The target is an orphan protein from Gammaproteobacteria.

Target sequence: MMMAQTDNPTIKCGTHGTVNSAVVCCHLLQKTEGVLGFVENSPEPDDLQAWCGACEEFFLSEGEMTEAFRAFNNFSLVCEFCYAKIKQQHSANP

Starting minibinder sequence: SARMYAIVFFKLLKIAVKEYQKKTGKLIELNPGNPGYYPPPKEIMTMLMKLWKPVSKEMKKEEKKLKKKNNNQ

Computed backbone of the complex, before any changes:
Amino acid sequence: MMMAQTDNPTIKCGTHGTVNSAVVCCHLLQKTEGVLGFVENSPEPDDLQAWCGACEEFFLSEGEMTEAFRAFNNFSLVCEFCYAKIKQQHSANP
Amino acid sequence: SARMYAIVFFKLLKIAVKEYQKKTGKLIELNPGNPGYYPPPKEIMTMLMKLWKPVSKEMKKEEKKLKKKNNNQ
């Protein structure tokens, strides 16, 4: 049996129950009216991770997960369904 | 290659989350009406950085080896 890298931790979401976790940058959790961009790093379907366009620009300029980038990115855990809603909100038309 | 640093970092975060949940016996609870489970608990962040330091150091060593090999053609 191929070892699925599906050891993604489950979390308890108040609305969605016990579901898979995901990661987003702090900017994607802010209540803004604009579309910030949604750049996915998700290496596998169950390993959901993303950040906004500003994080992407900063990350590429730094070249790795530097202390400065981590402070700017300041990631948060969300559930997979909240992730999908954030993706929809910030992947809309440029 | 830069992207790999992010992928590994967040995989280590997931390991830290699982270890925290195992130690506490509880799943992390998120409030979807206010989705800012942000930042993760300090214990998770401490564990993540303990994991990240040696892993990132090893990744940088491997990157340097690859650059030397390419330069020594």

Every structure here, like every gain, loss or tie in binding, is computed rather than measured.

After Ala6 to Gly and Glu29 to Met, predicted binding remains comparable to that of the starting design, which stays the parent. On the binder's first helix, Ala6 rests against target Trp51, Phe59 and Met65, which glycine only grazes. In the loop between the helices, methionine keeps Glu29's packing against target Lys12 but cannot form its salt bridge. Both losses appear tolerable.

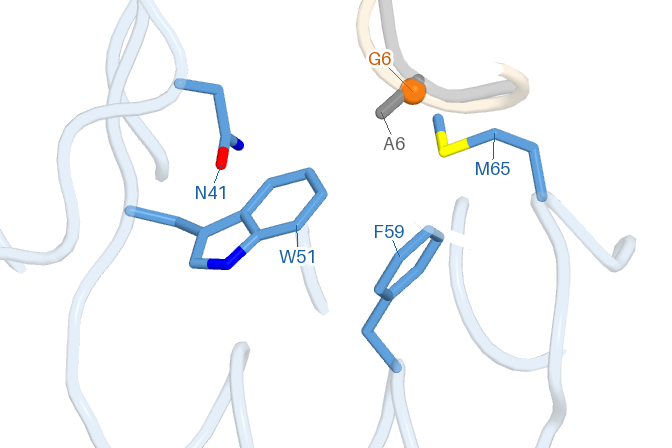
Ala6 to Gly beside target Trp51, Phe59 and Met65, with the old side chain gray, the new one orange and target residues blue. Only one of the repeated predictions is pictured each time, with dashes for its possible hydrogen bonds; the description keeps to bonds found in a majority of the models.

Engineered into the parent, Lys18 to Ile and Leu27 to Lys are predicted to preserve binding, and are not kept. On the first helix, Ile18 still lies against target Asp7 and Pro9, without lysine's hydrogen bond to the Asp7 backbone. In the loop, position 27 trades packing against target Thr18 for a hydrogen bond to Thr10, so the changes may offset each other.

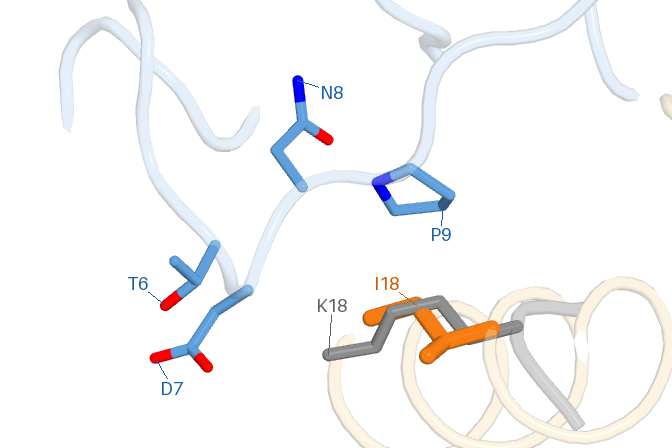
Lys18 to Ile, with target Asp7, Asn8 and Pro9.

The candidate with Tyr5 to Phe and Phe10 to Trp, both on the first helix, performs worse than the parent in the prediction and is dropped. Position 5 keeps its contact with target Glu64. Trp10 retains target Val23, Gln49, Trp51 and Phe75, but exchanges Met65 for Ala50. The larger ring may fit this site poorly, although the loss of Tyr5's hydroxyl could also matter.

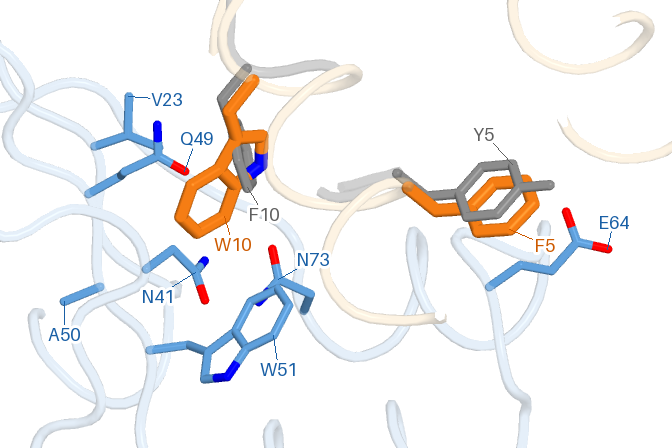
Phe10 to Trp and Tyr5 to Phe, with target Val23, Gln49, Ala50, Trp51 and Glu64.

If the binder receives Leu27 to Ala and Trp52 to Val, it is expected to bind about as strongly. The smaller side chains let go of target Thr18 at the loop and target Met65 at the second helix. Fresh contacts elsewhere, including a hydrogen bond from the backbone of binder Ile7 to target Gln49, may compensate. The parent is unchanged.

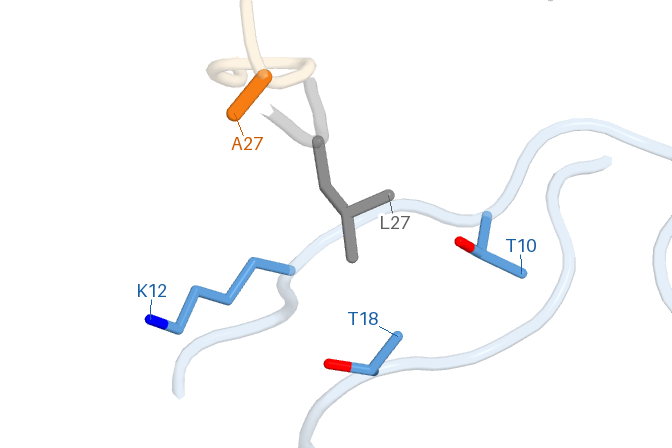
Leu27 to Ala, with target Thr10, Lys12 and Thr18.

Carrying Ala2 to Pro and Lys18 to Met, the binder is predicted to bind like the parent, which stays. Near the start of the first helix, where proline is more easily accommodated, Pro2 meets target Phe59 and Gly63 as alanine does. Met18 gives up the hydrogen bond to target Asp7 while still touching Asp7 and Pro9, again suggesting that this bond is dispensable.

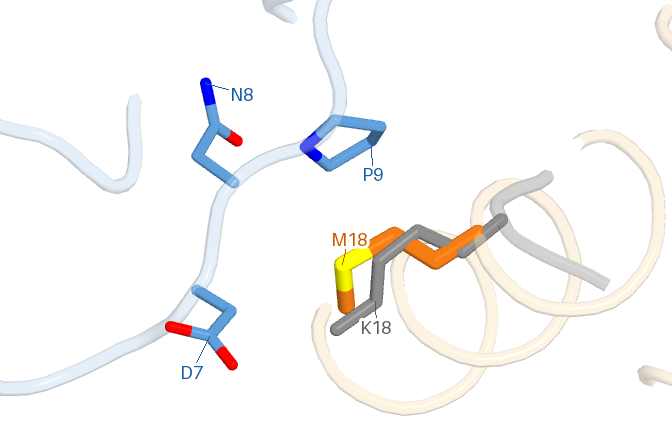
Lys18 to Met, with target Asp7, Asn8 and Pro9.

As for Ala2 to Leu with Leu30 to Asn, modelled binding ends up about where it was, and neither is retained. Leu2 has the same partners as alanine. In the loop, Asn30 replaces hydrophobic packing against target Ile11, Leu77 and Val78 with a hydrogen bond to the Leu77 backbone. Its main-chain bonds to target Lys12 and Gly14 survive, which may explain the tolerance.

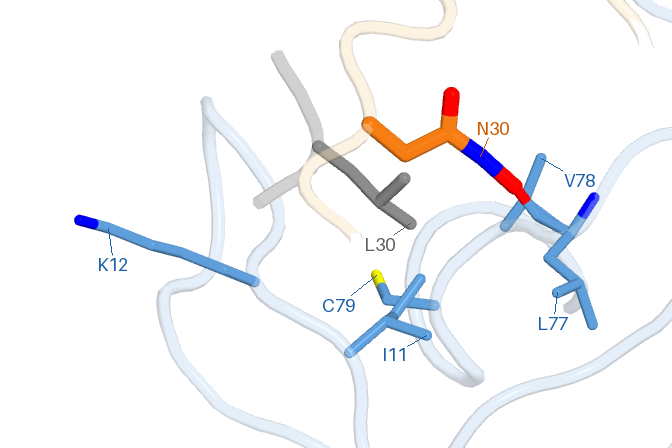
Leu30 to Asn, with target Ile11, Lys12, Leu77 and Val78.

Computed binding after Ala2 to Ile and Lys18 to Tyr remains comparable, so the parent stands. Ile2 reaches target Leu60 as well as Phe59 and Gly63, while Tyr18 leaves target Asp7 and Pro9 for Thr6. Both positions seem to accept side chains of quite different shapes.

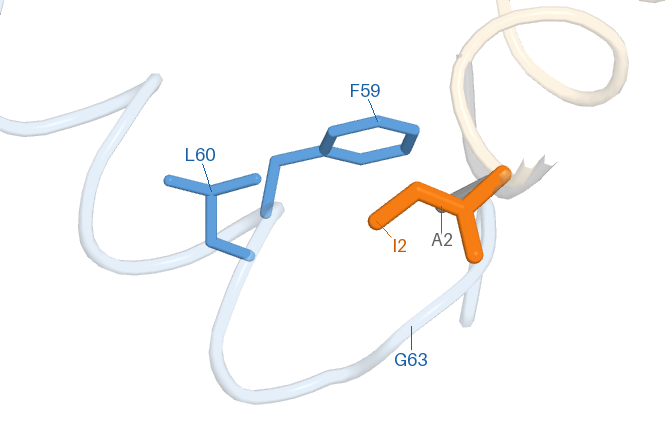
Ala2 to Ile, with target Phe59, Leu60 and Gly63.

Introduced together, Lys18 to Ile and Pro39 to Glu tighten predicted binding, and this candidate becomes the parent. Ile18 again keeps target Asp7 and Pro9 without the hydrogen bond. Loop position 39 stays peripheral, brushing target Asn74 and Ser76 instead of Asn74 and Phe75. Elsewhere, binder Val17 takes over contact with target Leu77 from binder Leu30, and binder Ile28 gains target Ile11. Since Ile18 brought no gain alongside Lys27, replacing the rigid proline may help the loop settle, but neither edit is tested alone.

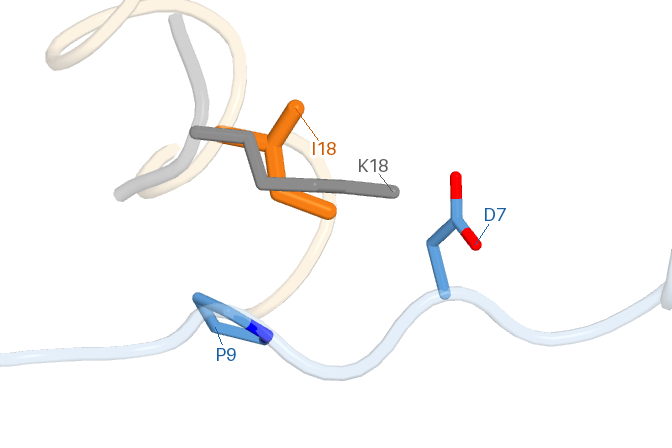
Lys18 to Ile, with target Asp7 and Pro9.

Against the target, the form with Asn34 to Glu and Tyr38 to Glu is predicted to perform worse than the parent, and is set aside. In the parent's loop, Tyr38 lies against target Leu77 and pairs with its backbone. Glu38 has only a backbone hydrogen bond to target Ser76, and position 34 loses a faint contact with target Lys85. Losing the hold on Leu77, a strand residue, is a plausible cause.

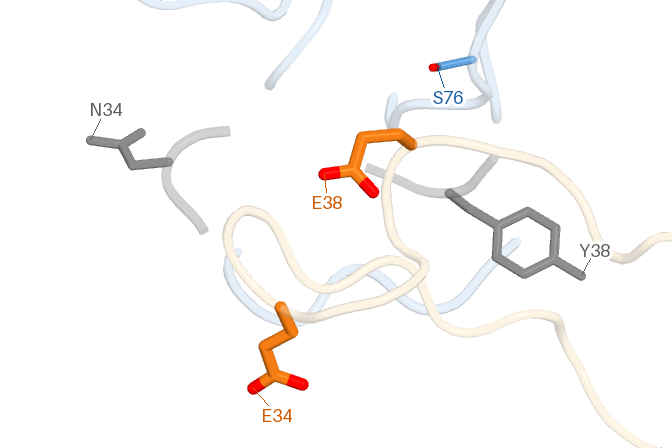
Tyr38 to Glu and Asn34 to Glu, with target Ser76 and the old binder overlaid on the new pose.

If the edits are Lys42 to Glu and Leu51 to Lys, the binder is expected to hold the target just as strongly. Neither of these second-helix positions makes a lasting target contact before or after, which probably explains why their charge matters little. The parent stays.

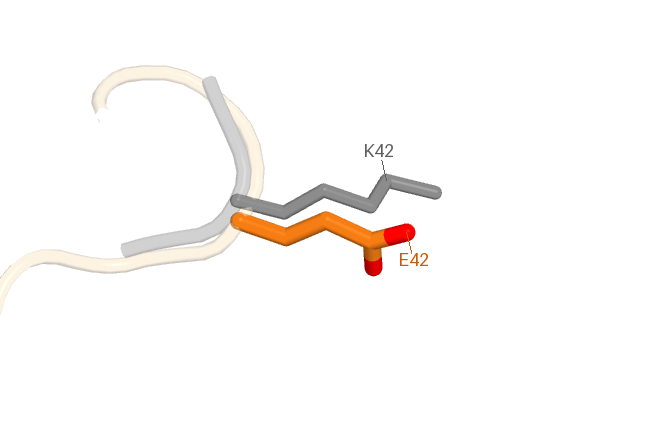
Lys42 to Glu, with no target residue near enough to draw.

With Asn34 to Pro and Met49 to Trp, the binder matches the parent in predicted binding, and the edits are not kept. Loop position 34 skims target Lys31 instead of Lys85. On the second helix, tryptophan leans on target Arg70 just as methionine does, so its extra bulk finds no new partner.

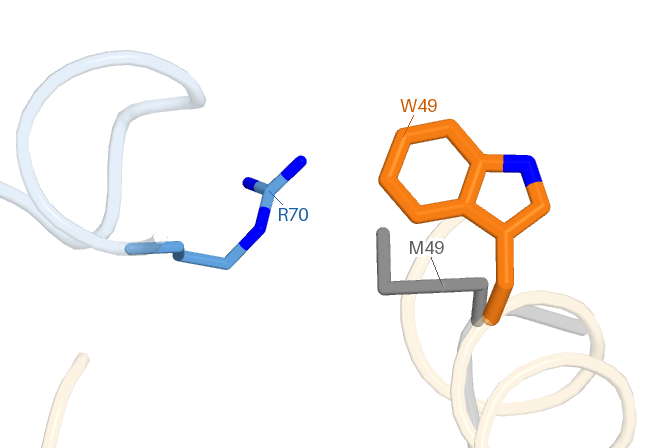
Met49 to Trp, with target Arg70.

As for Gln21 to Thr with Tyr37 to Gln, the binder ends up with far worse predicted binding, and both are discarded. On the first helix, Gln21 only skirts target Pro9, Thr10 and Ile11 in this parent, whereas the loop's Tyr37 sits against target Leu29 and Ser76. Neither replacement maintains a contact. The lost aromatic packing is the likelier cause, though the effects cannot be separated.

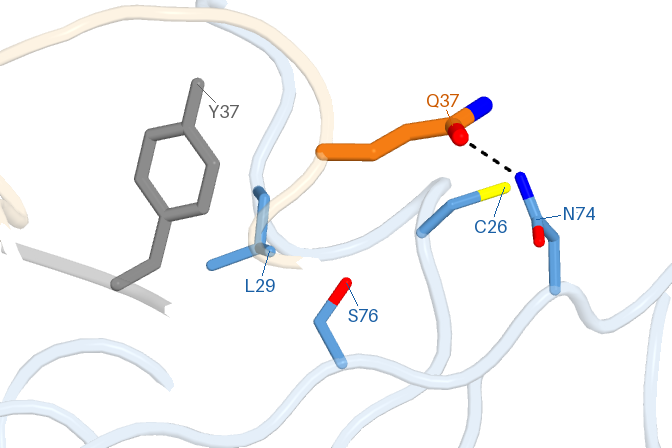
Tyr37 to Gln, with target Leu29, Asn74 and Ser76 and the old binder overlaid on the new pose.

After Phe10 to Lys and Pro41 to Ser, predicted binding improves, and both edits pass into the new parent. Lys10 keeps target Val23, Gln49 and Phe75, presumably through its hydrocarbon stem, and releases Trp51 and Met65. Loop position 41 has no stable partner either way. Meanwhile binder Arg3 gains target Phe59, and binder Ile7 gains target Asn41 and a backbone hydrogen bond to Gln49. A slimmer residue at position 10 may seat the helix better, consistent with the tryptophan result, but the serine could also contribute.

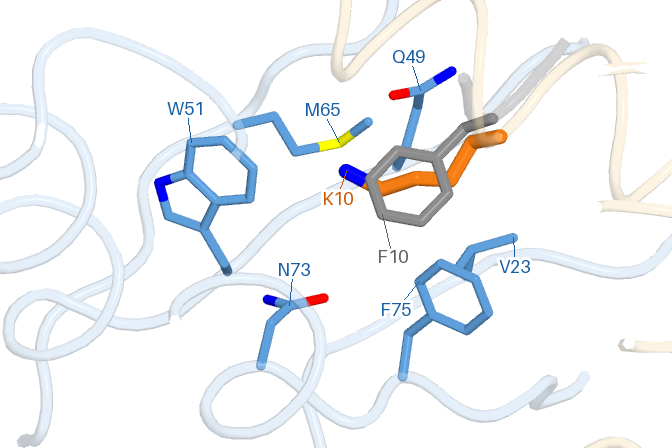
Phe10 to Lys, with target Val23, Gln49, Trp51, Met65 and Phe75.

Built into this parent, Tyr5 to Trp and Tyr38 to Trp greatly loosen modelled binding and are rejected. Position 5 goes from grazing target Met65 to pressing against Phe59 and Glu64, while Trp38 keeps both interactions with target Leu77. These local contacts do not explain the drop. Binder Arg3 does lose target Phe59, and binder Ile7 its bond to target Gln49, so added bulk may disturb the first helix.

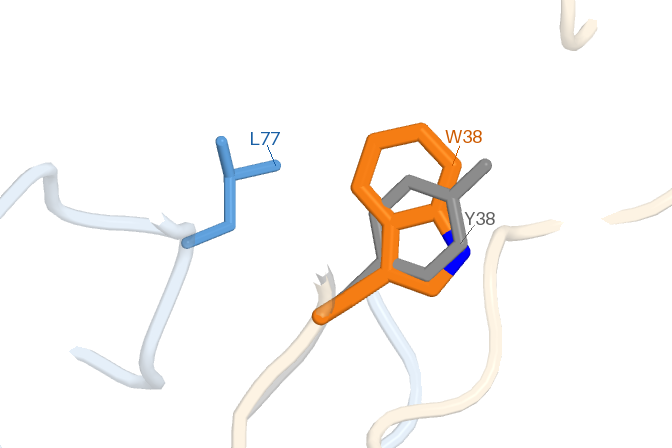
Tyr38 to Trp, with target Leu77.

The candidate with Arg3 to Leu and Lys14 to Glu is computed to perform far worse than the parent, which is retained. On the first helix, Arg3 forms a salt bridge with target Glu56 and a hydrogen bond to Asn41, and Lys14 does likewise with target Asp47 and Asn8. All of these vanish, and Glu14 puts a negative charge near target Asp47. Lost charge complementarity is the natural inference.

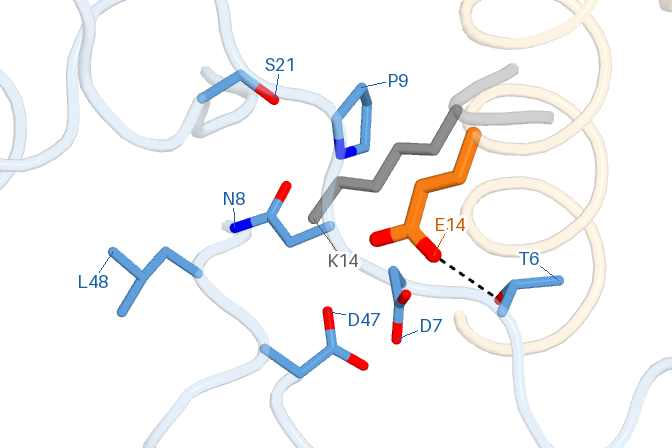
Lys14 to Glu, with target Asn8, Pro9 and Asp47.

If the binder takes Ile18 to Glu and Ile28 to Phe, it is expected to bind much less strongly, so neither is adopted. Glu18 keeps target Pro9 but loses Asp7, possibly through repulsion between the acids. In the loop, Phe28 retains target Ile11 and the backbone bond to Lys12, and adds Leu77. Yet binder Arg3 loses its packing against target Asn41 and Phe59: a local gain can accompany a distant loss.

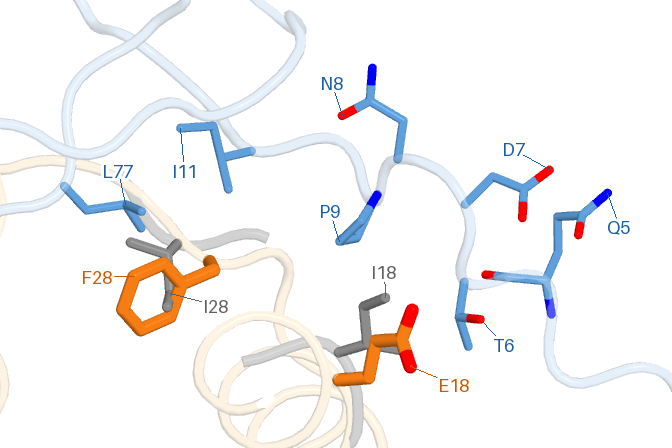
Ile28 to Phe and Ile18 to Glu, with target Asp7, Pro9, Ile11 and Leu77.

Carrying Glu29 to Ile and Pro40 to Gly, the binder is predicted to bind far worse than the parent, and is dropped. Position 29 still touches target Lys12, but glycine loses proline's contact with target Phe75, and binder Leu13 also comes off that ring. Glycine may both remove useful packing and leave the loop too flexible, although a cost from isoleucine cannot be excluded.

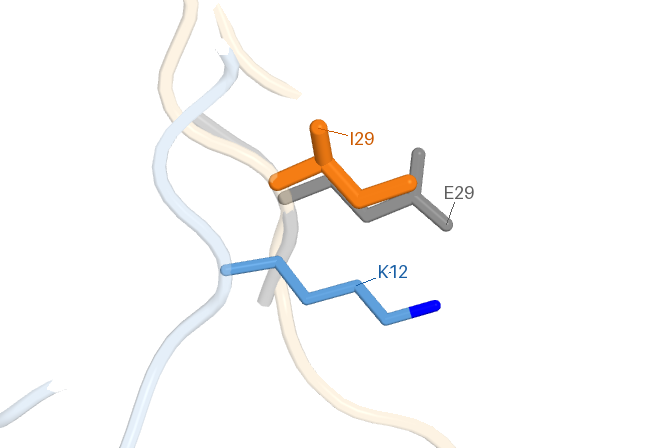
Glu29 to Ile, with target Lys12.

As for Ile7 to Asn with Trp52 to Thr, predicted binding ends up far weaker, and the parent stays. Ile7 fits against target Asn41, Pro43 and Gln49, a patch that asparagine hardly reaches. Thr52 loses target Met65 and merely brushes Arg70. The binder shifts, and its Arg3 leaves target Asn41 and Phe59. Because valine at position 52 was tolerated in an earlier parent, suspicion falls mainly on the loss of Ile7.

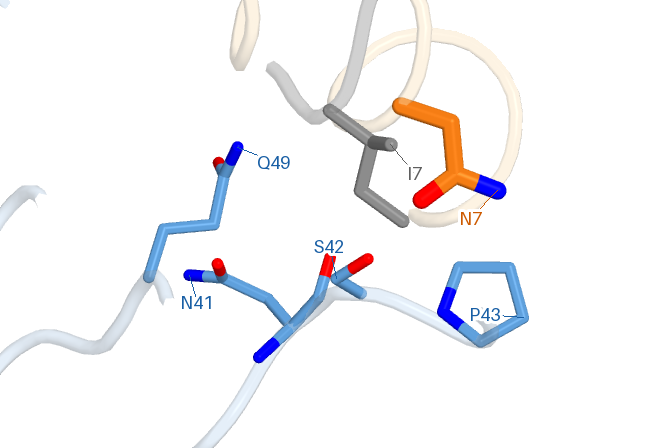
Ile7 to Asn, with target Asn41, Ser42, Pro43 and Gln49.

The best design overall combines Phe10 to Lys, Lys18 to Ile, Pro39 to Glu and Pro41 to Ser. It is predicted to bind far better than the start, with a confidently modelled interface.

Final sequence: SARMYAIVFKKLLKIAVIEYQKKTGKLIELNPGNPGYYEPSKEIMTMLMKLWKPVSKEMKKEEKKLKKKNNNQ

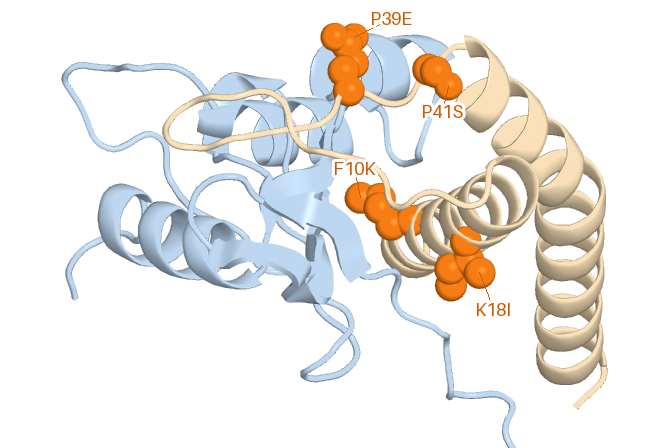
The final complex, with the target pale blue, the binder pale orange and side chains that differ from the start as orange spheres.

On the binder's first helix, the predictions favor positive charges facing the target's acids: Arg3 at target Glu56, Lys11 at target Glu44 and Asp47, and Lys14 at target Asp47. Alongside them belong nonpolar side chains, with Ile7 against target Pro43, Phe9 and Leu13 against target Phe75, and Val17 and Ile18 against target Pro9. Position 10 appears to suit a slender lysine better than a large ring.

In the loop, they favor backbone pairing of Ile28 and Leu30 with target Lys12 and of Tyr38 with target Leu77, supported by Tyr37 against target Leu29 and Ser76 and by Pro40 against target Phe75. The prolines flanking Pro40 can be replaced, and binder positions 2, 27, 42, 49 and 51 look permissive.

Since the edits come in pairs, each warning is an inference. The predictions argue against acids at binder positions 14, 18 and 38, removing the charge at 3, small or polar replacements at 7, 37 and 40, and bulkier aromatics at 5, 10, 28 and 38, even where those rings add contacts.